SecB, a protein-export chaperone from Enterobacterales, poses a mixed chemical problem. The site combines strands bearing both polar and greasy side chains, a short acidic helix, and loops with hydrophobic and charged residues. A binder has to cover the nonpolar surface without leaving nearby polar groups short of partners. Here a 94-residue minibinder is altered step by step, each candidate being made from the running best and compared with it. All structures and effects below come from a structural model and, though plausible, have not been verified by experiment.

Target sequence: MNVTIIAKKVTKLEFTELLKGEIEQDSQVNINIGSDIFANSQNKKLFRIKYPVTLTIRDIIRVSIYYEFDFATDEEITPDILDSDLVKIKAPSLAYPYIKLYLENIIAISGYPNVNIPFIDFYDTPLNLKPKK

Starting binder: NDDEEDLKKLKKAWLELQEVAEKYAQWFSPNSPSPDFKIKPDGKIEISGSLTVTVGFENDDPDADLDELEKEAKKLLEKYKKAFPDYDVELEVQ

A model of the two together, with the target as the first chain:
């Protein structure tokens, strides 16, 4: 299945300075990534994924974004997309470089120390869409 | 097998949301949960996933009449709160 990004935008940005001890986390930096999958009711070769991403740097800042991506495919989308390599591997592989770049840039231009968010190889570590109980 | 049952419920929800969206919306989502993983590439940074189930409909037209869509979506929301009791089920209509 061939997949291309045909549109992308950030629809929400919250940038908050944190007080010492305001949050508890073991790591210096935490990144939480969600995934909201949408299908198009008029064109079964279009889908949209919204990535709610929260970056927290302990005792410094919290940055939350909604990064929305519209994708075009060469095959029709069915309910099987929910457990497919399309959403576990291909889509996040295309989107993550933009998410990483956006977060690193917004931190830098906001006057805070640079953060190098690591690369993720989703082909090696797929997004496993297993429902939490 | 619980994971397989929840996936079957999500696929059924997809078809039900699609039926509503064919009448009232351009985009629909029973939203699948994000991945459940953690990685610490250098021991100082943690990357993790989160979990949500959403009854979601969107229109790109800002003048779209949302009244009937919201009515149908609230019915589905109540249904899915019962079907997915272990999840935070959210409504998104725009």
């Amino acid at each position: 299945m061939n997949v291309t990004i045909i549109a992308k935008k950030v629809t929400k940005l919250e940038f908050t300075e944190l007080l010492k001890g305001e949050i508890e986390q073991d790591s210096q930096v935490n990144i939480n990534i969600g995934s909201d999958i949408f299908a198009n009711s008029q064109n079964k070769k279009l889908f949209r994924i919204k990535y709610p991403v929260t970056l927290t740097i302990r005792d410094i800042i919290r940055v939350s974004i909604y990064y929305e991506f519209d994708f075009a495919t060469d095959e029709e989308i069915t309910p099987d997309i929910l457990d497919s390599d399309l959403v576990k591997i291909k889509a996040p592989s295309l989107a993550y470089p933009y998410i990483k770049l956006y977060l690193e840039n917004i931190i830098a231009i906001s006057g805070y120390p640079n953060v190098n968010i690591p690369f993720i190889d989703f082909y090696d570590t797929p997004l496993n869409l297993k429902p939490k109980k | 097998n619980d994971d397989e049952e929840d996936l079957k419920k999500l696929k059924k929800a997809w078809l039900e949301l699609q039926e509503v969206a064919e009448k009232y919306a351009q985009w629909f989502s029973p939203n699948s949960p994000s991945p459940d993983f953690k990685i610490k590439p250098d021991g100082k940074i943690e990357i993790s996933g989160s979990l949500t189930v959403t009854v979601g409909f969107e229109n790109d037209d800002p003048d779209a009449d949302l009244d009937e869509l919201e009515k149908e979506a609230k019915k589905l929301l109540e249904k899915y709160k019962k079907a997915f009791p272990d999840y935070d089920v959210e409504l998104e209509v725009q």

Q: What does S34N/E46K, in the binder's second and third strands, do to the starting design?

A: Predicted affinity falls sharply. Binder Ser34 only grazes target Ile33 and Gly34, and binder Glu46 has no lasting contact. The candidate cannot be placed on the target with confidence, so its contacts are unknown and neither substitution can be singled out. The starting design stays.

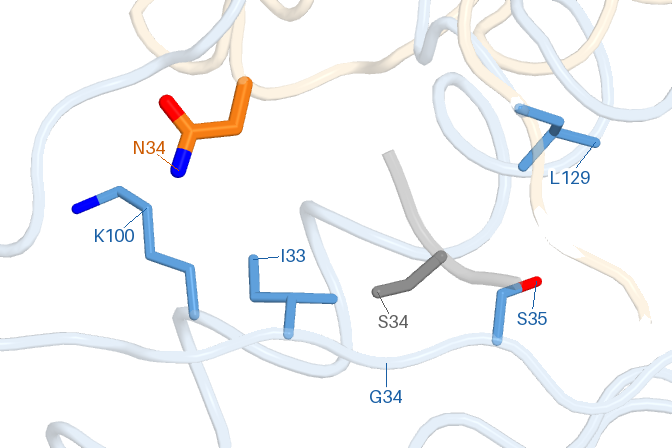
S34N overlaid on the earlier pose near target Ile33, Gly34 and Ser35, with the old side chain gray, the new one orange and target residues blue. The close-ups each come from a single predicted structure, whose polar contacts are dashed; the text goes by what most predictions agree on, which may be fewer bonds.

Q: How does A21H/S48T, in the binder's first helix and third strand, fare?

A: It is predicted to impair binding severely. Binder Ala21 brushes target Ser41, while binder Ser48 makes no consistent contact. Again the model finds no reliable pose. The larger side chains might disturb the fit or the fold, but the contacts cannot say. Both are discarded.

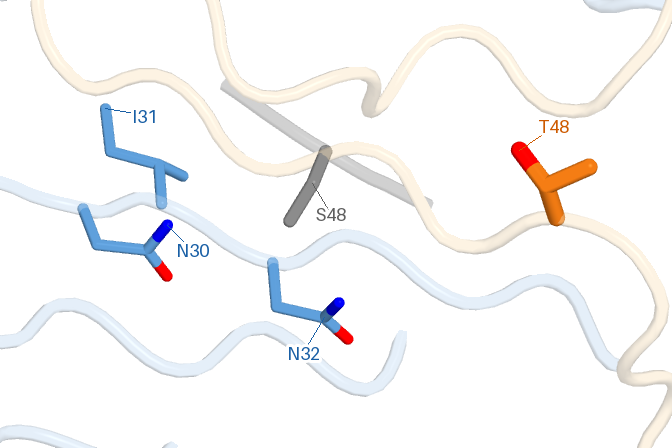
S48T overlaid on the earlier pose, with target Asn30, Ile31 and Asn32.

Q: What follows from P35K, in the binder's second strand?

A: Predicted affinity increases. Proline rests against target Leu127. Lysine keeps that contact, hydrogen-bonds to the backbone of target Pro126, and pairs its own backbone with target Ile33. Farther along, binder Ile39 pairs with target Gln28 and binder Lys40 forms a salt bridge with target Asp26, although binder Asp3 stops packing against target Lys130. Proline has no hydrogen-bond donor, so lysine probably suits this run of exposed backbone better. P35K is carried forward.

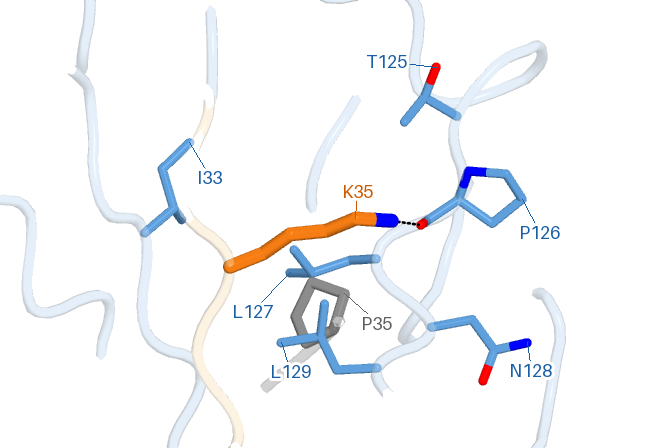
P35K near target Ile33, Pro126 and Leu127, with the old binder overlaid on the new pose.

Q: What is the effect of E92F/Q94R, in the binder's last strand?

A: The modelled interface deteriorates. In the running best, binder Glu92 has no stable contact and binder Gln94 just reaches target Lys50. The new phenylalanine packs against target Phe38, but the arginine brings positive charge close to Lys50, and binder Asp2 loses its salt bridge to target Lys133. Repulsion may outweigh the added packing, though the substitutions are not tested apart. Neither is kept.

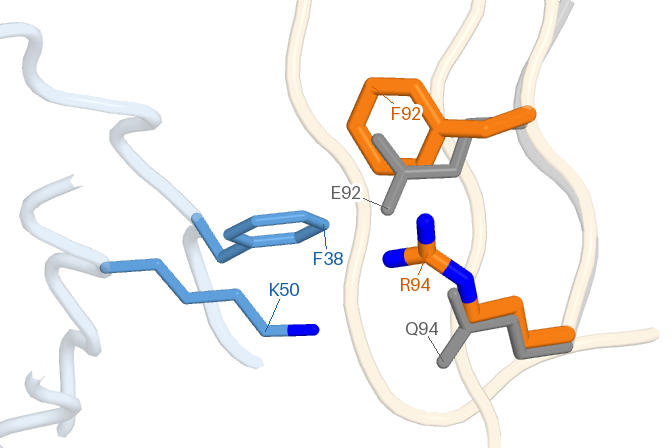
E92F/Q94R with target Phe38 and Lys50.

Q: What happens with S34V, in the binder's second strand?

A: This candidate is predicted to diminish binding. Serine and valine both lie at the fringe of target Asn32, Ile33 and Gly34, so local contacts explain little. Elsewhere, binder Ile39 loses its backbone pairing with target Gln28, and binder Asp2 its salt bridge to target Lys133. A branched, nonpolar side chain may shift the strand unfavorably. Serine stays.

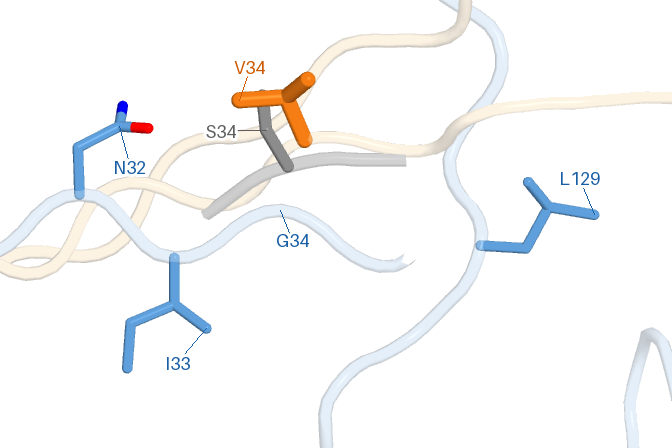
S34V beside target Asn32, Ile33 and Gly34.

Q: How does P33V/F37W, also in the second strand, compare?

A: The modelled interface improves. Like the proline, binder Val33 pairs with the backbone of target Ser35 and packs against target Leu129, though it no longer packs on Ser35. Binder Phe37 pairs with target Ile31 and lies against target Ile33, Ile120 and Leu127. Tryptophan gives up Leu127 but keeps the rest, reaches target Phe122 and Thr125, and hydrogen-bonds to Thr125. Its larger ring and NH group seem suited to a greasy patch with a polar rim.

Binder Ser34 and Asp36 also gain hydrogen bonds to target Asn32 and Asn30, respectively. This comparison cannot divide the credit, and both substitutions enter the running best.

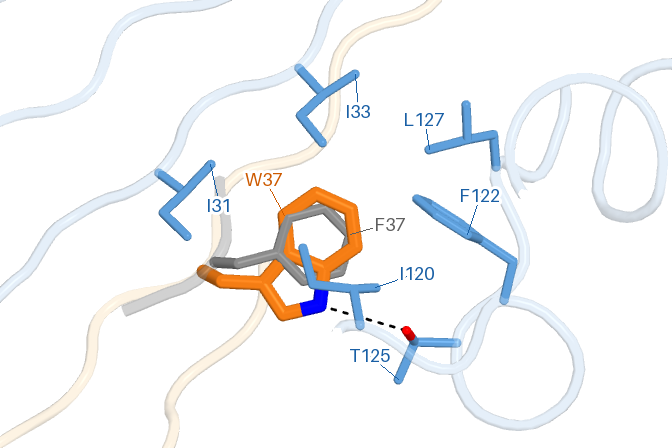
F37W among target Ile33, Ile120, Phe122, Thr125 and Leu127.

Q: What does K40Y, at the end of the binder's second strand, do?

A: It is predicted to boost binding. Lysine packs against target Asp26 and Ser27 and forms a salt bridge with Asp26. Tyrosine keeps the packing without the charge pair. The contacts alone do not explain the gain; perhaps a broad, rigid ring covers this loop better, while an exposed salt bridge is worth little in water. K40Y is retained.

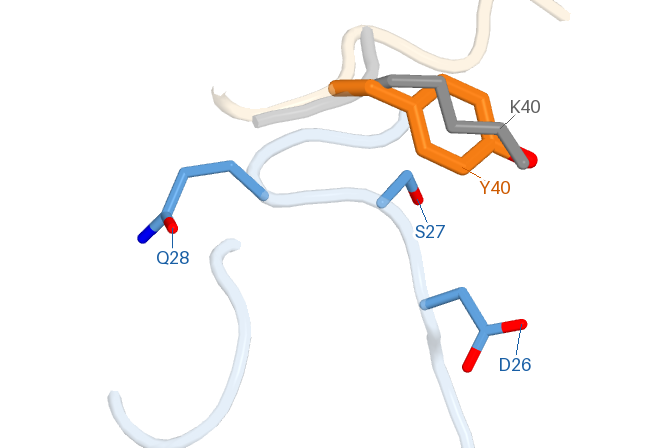
K40Y with target Asp26, Ser27 and Gln28.

Q: What comes of D36Q/W37V, at adjacent positions in that strand?

A: Predicted affinity decreases steeply. Binder Asp36 hydrogen-bonds to target Asn30 and Asn32, whereas glutamine bonds to and packs against Asn30 alone. Valine preserves the backbone pairing with target Ile31 but loses all of tryptophan's side-chain contacts with target Ile33, Ile120, Phe122 and Thr125. Uncovering that patch is the likelier cause, though both positions change together. The running best stands.

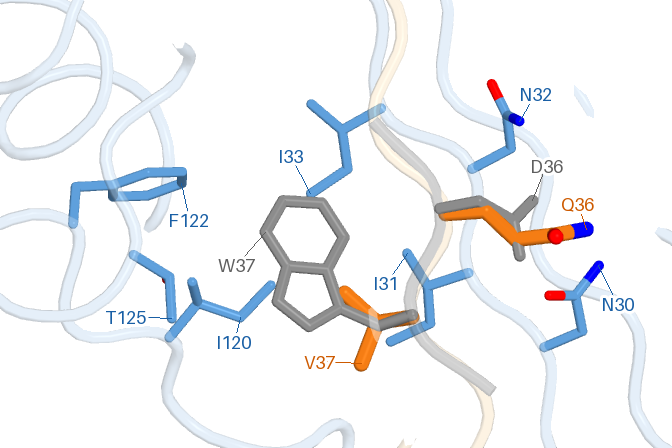
D36Q/W37V with target Asn30, Asn32, Ile33, Ile120, Phe122 and Thr125.

Q: What happens when K35P restores the binder's original proline?

A: The modelled interface deteriorates greatly. Proline still pairs with target Ile33 and packs against target Leu127, and even adds a backbone hydrogen bond to target Asn32, but lysine's bond to target Pro126 is gone. Binder Trp37 stops packing against target Thr125, binder Ile39 against target Val29, and binder Asp36 loses its bond to target Asn30. The rigid ring thus appears to unsettle its neighbors as well as removing a donor. Lys35 stays.

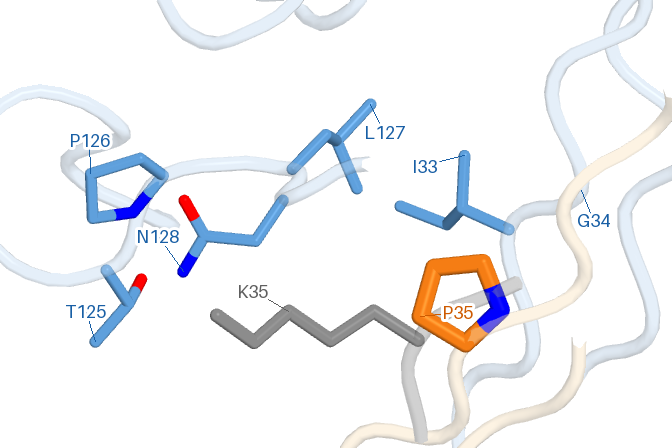
K35P with target Ile33, Pro126 and Leu127.

Q: How does E58I, in the binder's third strand, fare?

A: Predicted affinity is essentially unchanged. Glutamate packs against target Phe38 and forms salt bridges with target Arg48 and Lys50, but also sits near the negative target Glu68. Isoleucine keeps only the packing. Losing attraction and repulsion together may roughly cancel out. The substitution is not adopted.

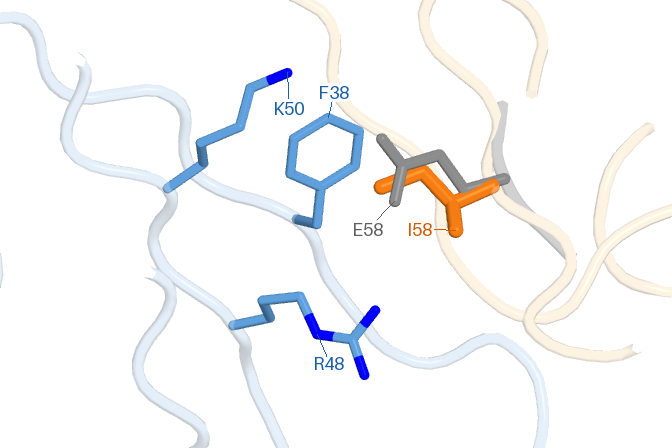
E58I with target Phe38, Arg48 and Lys50.

Q: And E58D, at the same binder position?

A: The modelled interface is about as good as before. Aspartate reproduces glutamate's packing with target Phe38, its salt bridges to target Arg48 and Lys50, and its closeness to target Glu68. The precise reach of the acid seems unimportant, and Glu58 remains.

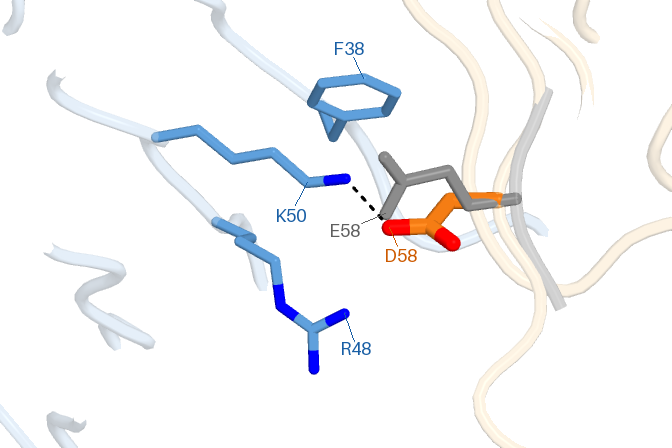
E58D with target Phe38, Arg48 and Lys50.

Q: What does D36N do in the binder's second strand?

A: It is predicted to leave binding much the same. Asparagine keeps aspartate's hydrogen bond to target Asn30 but not the one to target Asn32. Binder Tyr40 gains a bond to target Asp26, while binder Ala21 loses one to target Ser41. The negative charge appears dispensable, but with no clear gain Asp36 stays.

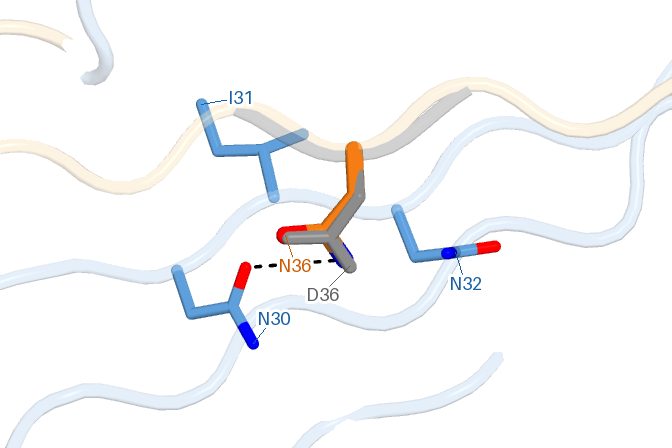
D36N facing target Asn30, Ile31 and Asn32.

Q: What is the result of W37F/Y40K, which restores the binder's starting residues at those positions?

A: Predicted affinity falls. Phenylalanine still covers target Ile33 and Ile120 but misses tryptophan's contacts with target Phe122 and Thr125. Lysine neither holds tyrosine's packing against target Asp26 and Ser27 nor recovers its former salt bridge, and binder Pro41 loses contact with target Gln28. Either reversal could contribute, and neither is kept.

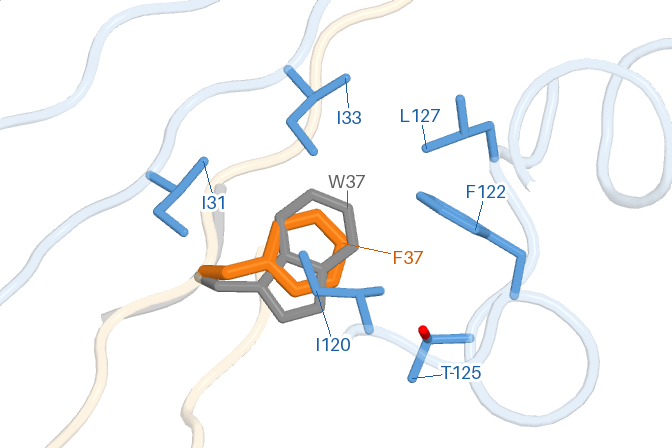
W37F among target Ile33, Ile120, Phe122 and Thr125.

Q: How does D36S/Y40T, in the same strand, compare?

A: It is predicted to impair binding. Serine keeps the hydrogen bond to target Asn30 and drops the one to target Asn32. Threonine only skims target Ser27 and Gln28, forfeiting tyrosine's packing against target Asp26 and Ser27, and binder Pro41 again loses target Gln28. Since D36N sheds the same Asn32 bond without penalty, the missing ring is the more plausible cause. The running best is unchanged.

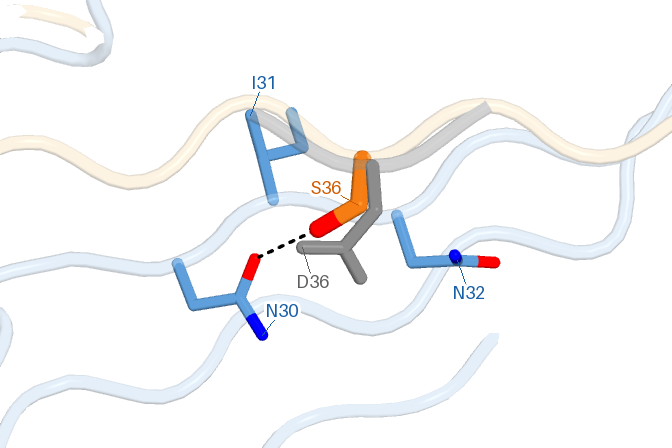
D36S facing target Asn30, Ile31 and Asn32.

Q: What follows from lengthening the binder's acid with D36E?

A: Predicted affinity holds roughly steady. Glutamate trades aspartate's hydrogen bonds to target Asn30 and Asn32 for packing against Asn32, and binder Lys38 comes to rest against Asn30. These exposed bonds seem replaceable, perhaps because water competes for them. D36E is not carried forward.

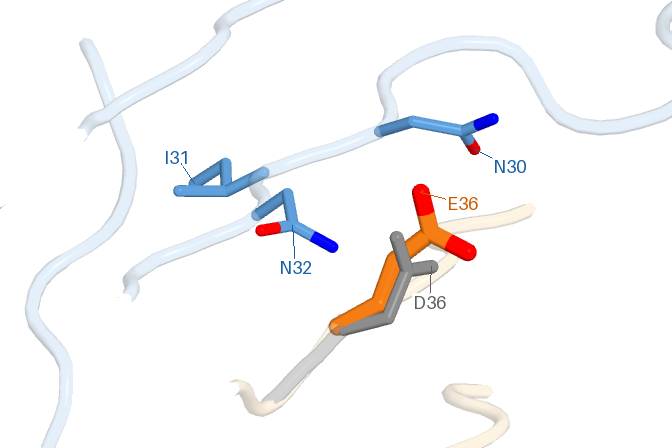
D36E facing target Asn30, Ile31 and Asn32.

Q: What does D36Q do to the binder on its own?

A: Predicted affinity hardly moves. Glutamine merely grazes target Asn30, Ile31 and Asn32, making neither of aspartate's hydrogen bonds. This points to W37V as the main source of the steep decline with D36Q/W37V. Asp36 is kept.

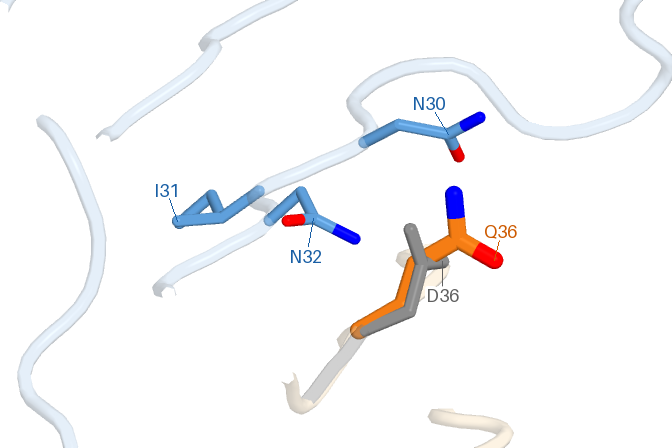
D36Q facing target Asn30, Ile31 and Asn32.

Q: How does E22L/E58D, in the binder's first helix and third strand, fare?

A: The modelled interface neither improves nor deteriorates appreciably. At binder position 22, glutamate and leucine alike sit at the margin of target Ser41 and Gln42, so leucine probably has little to bury. Asp58 again preserves the contacts with target Phe38, Arg48 and Lys50. The running best stands.

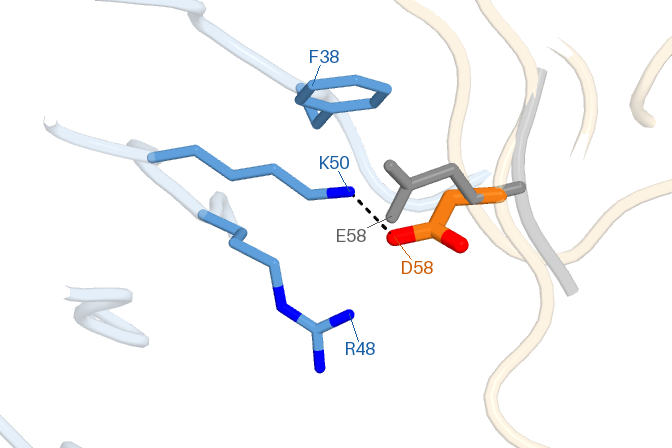
E58D with target Phe38, Arg48 and Lys50.

Q: What is the effect of Y87F, in a binder loop?

A: No clear change in binding is predicted. Tyrosine hydrogen-bonds to target Lys130, whereas phenylalanine, lacking the hydroxyl, packs against it. Lysine offers both a polar tip and a nonpolar stem, which may be why either ring serves. Tyr87 stays.

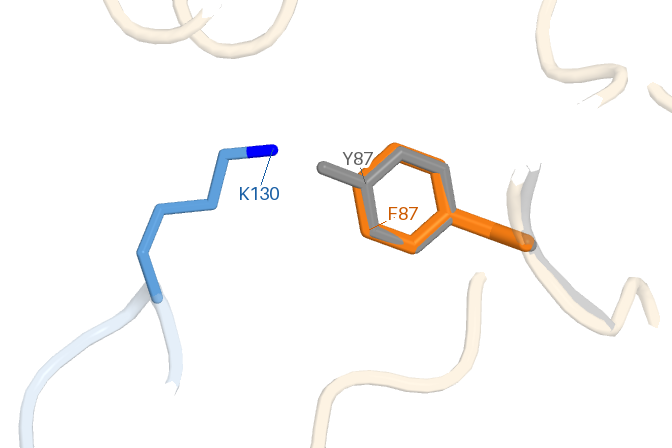
Y87F beside target Lys130.

Q: What does W37F do to the binder on its own?

A: Predicted affinity decreases. Phenylalanine keeps the backbone pairing with target Ile31 and the packing against target Ile120, but loses target Ile33, Phe122 and Thr125, including the hydrogen bond. This isolates a benefit of tryptophan, probably from both its size and its ring NH. Trp37 is retained.

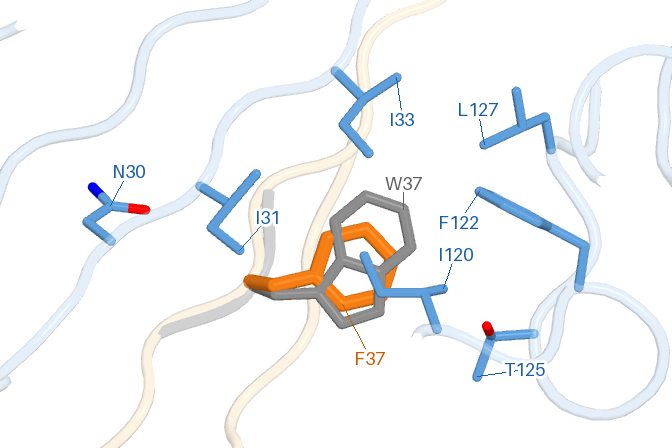
W37F among target Ile31, Ile33, Ile120, Phe122 and Thr125.

The best design overall carries P33V/P35K/F37W/K40Y. Its predicted affinity is far higher than the starting design's, and its interface is modelled with confidence.

Final binder: NDDEEDLKKLKKAWLELQEVAEKYAQWFSPNSVSKDWKIYPDGKIEISGSLTVTVGFENDDPDADLDELEKEAKKLLEKYKKAFPDYDVELEVQ

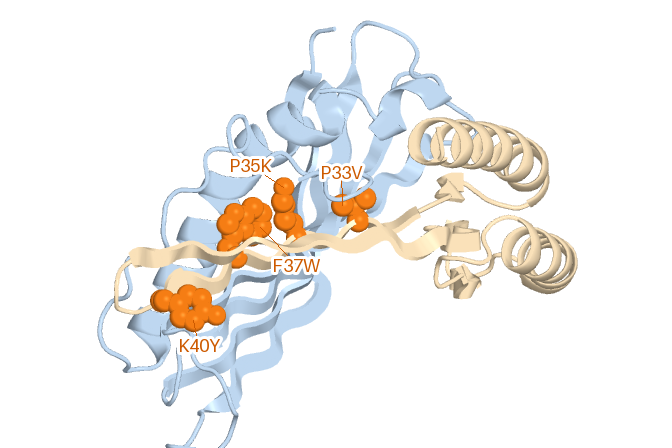
The final complex, with the target pale blue, the binder pale orange and side chains that differ from the start as orange spheres.

The predictions favor a binder strand that pairs with the target's backbone from Gln28 to Ser35 while its side chains reach the adjoining loops. Binder position 37 does best with tryptophan, spanning target Ile33, Ile120, Phe122 and Thr125. Position 35 favors lysine, which can donate a hydrogen bond to target Pro126 while lying against Leu127. Position 40 favors tyrosine against target Asp26 and Ser27, and position 34 prefers small, polar serine to valine. Val33 fits, but its own contribution is untested.

Binder Trp14 against the target's Ile77 to Leu82 stretch, Trp27 and Phe28 along target Phe38 to Ser41, and salt bridges to target Asp80 and Lys130 also support the modelled interface, although Trp14, Trp27, Phe28 and the bridging residues are never varied. Binder positions 22, 36, 58 and 87 tolerate the alternatives tried. The predictions argue against proline at 35, smaller side chains at 37, giving up the ring at 40 and, more tentatively, positive charge beside target Lys50.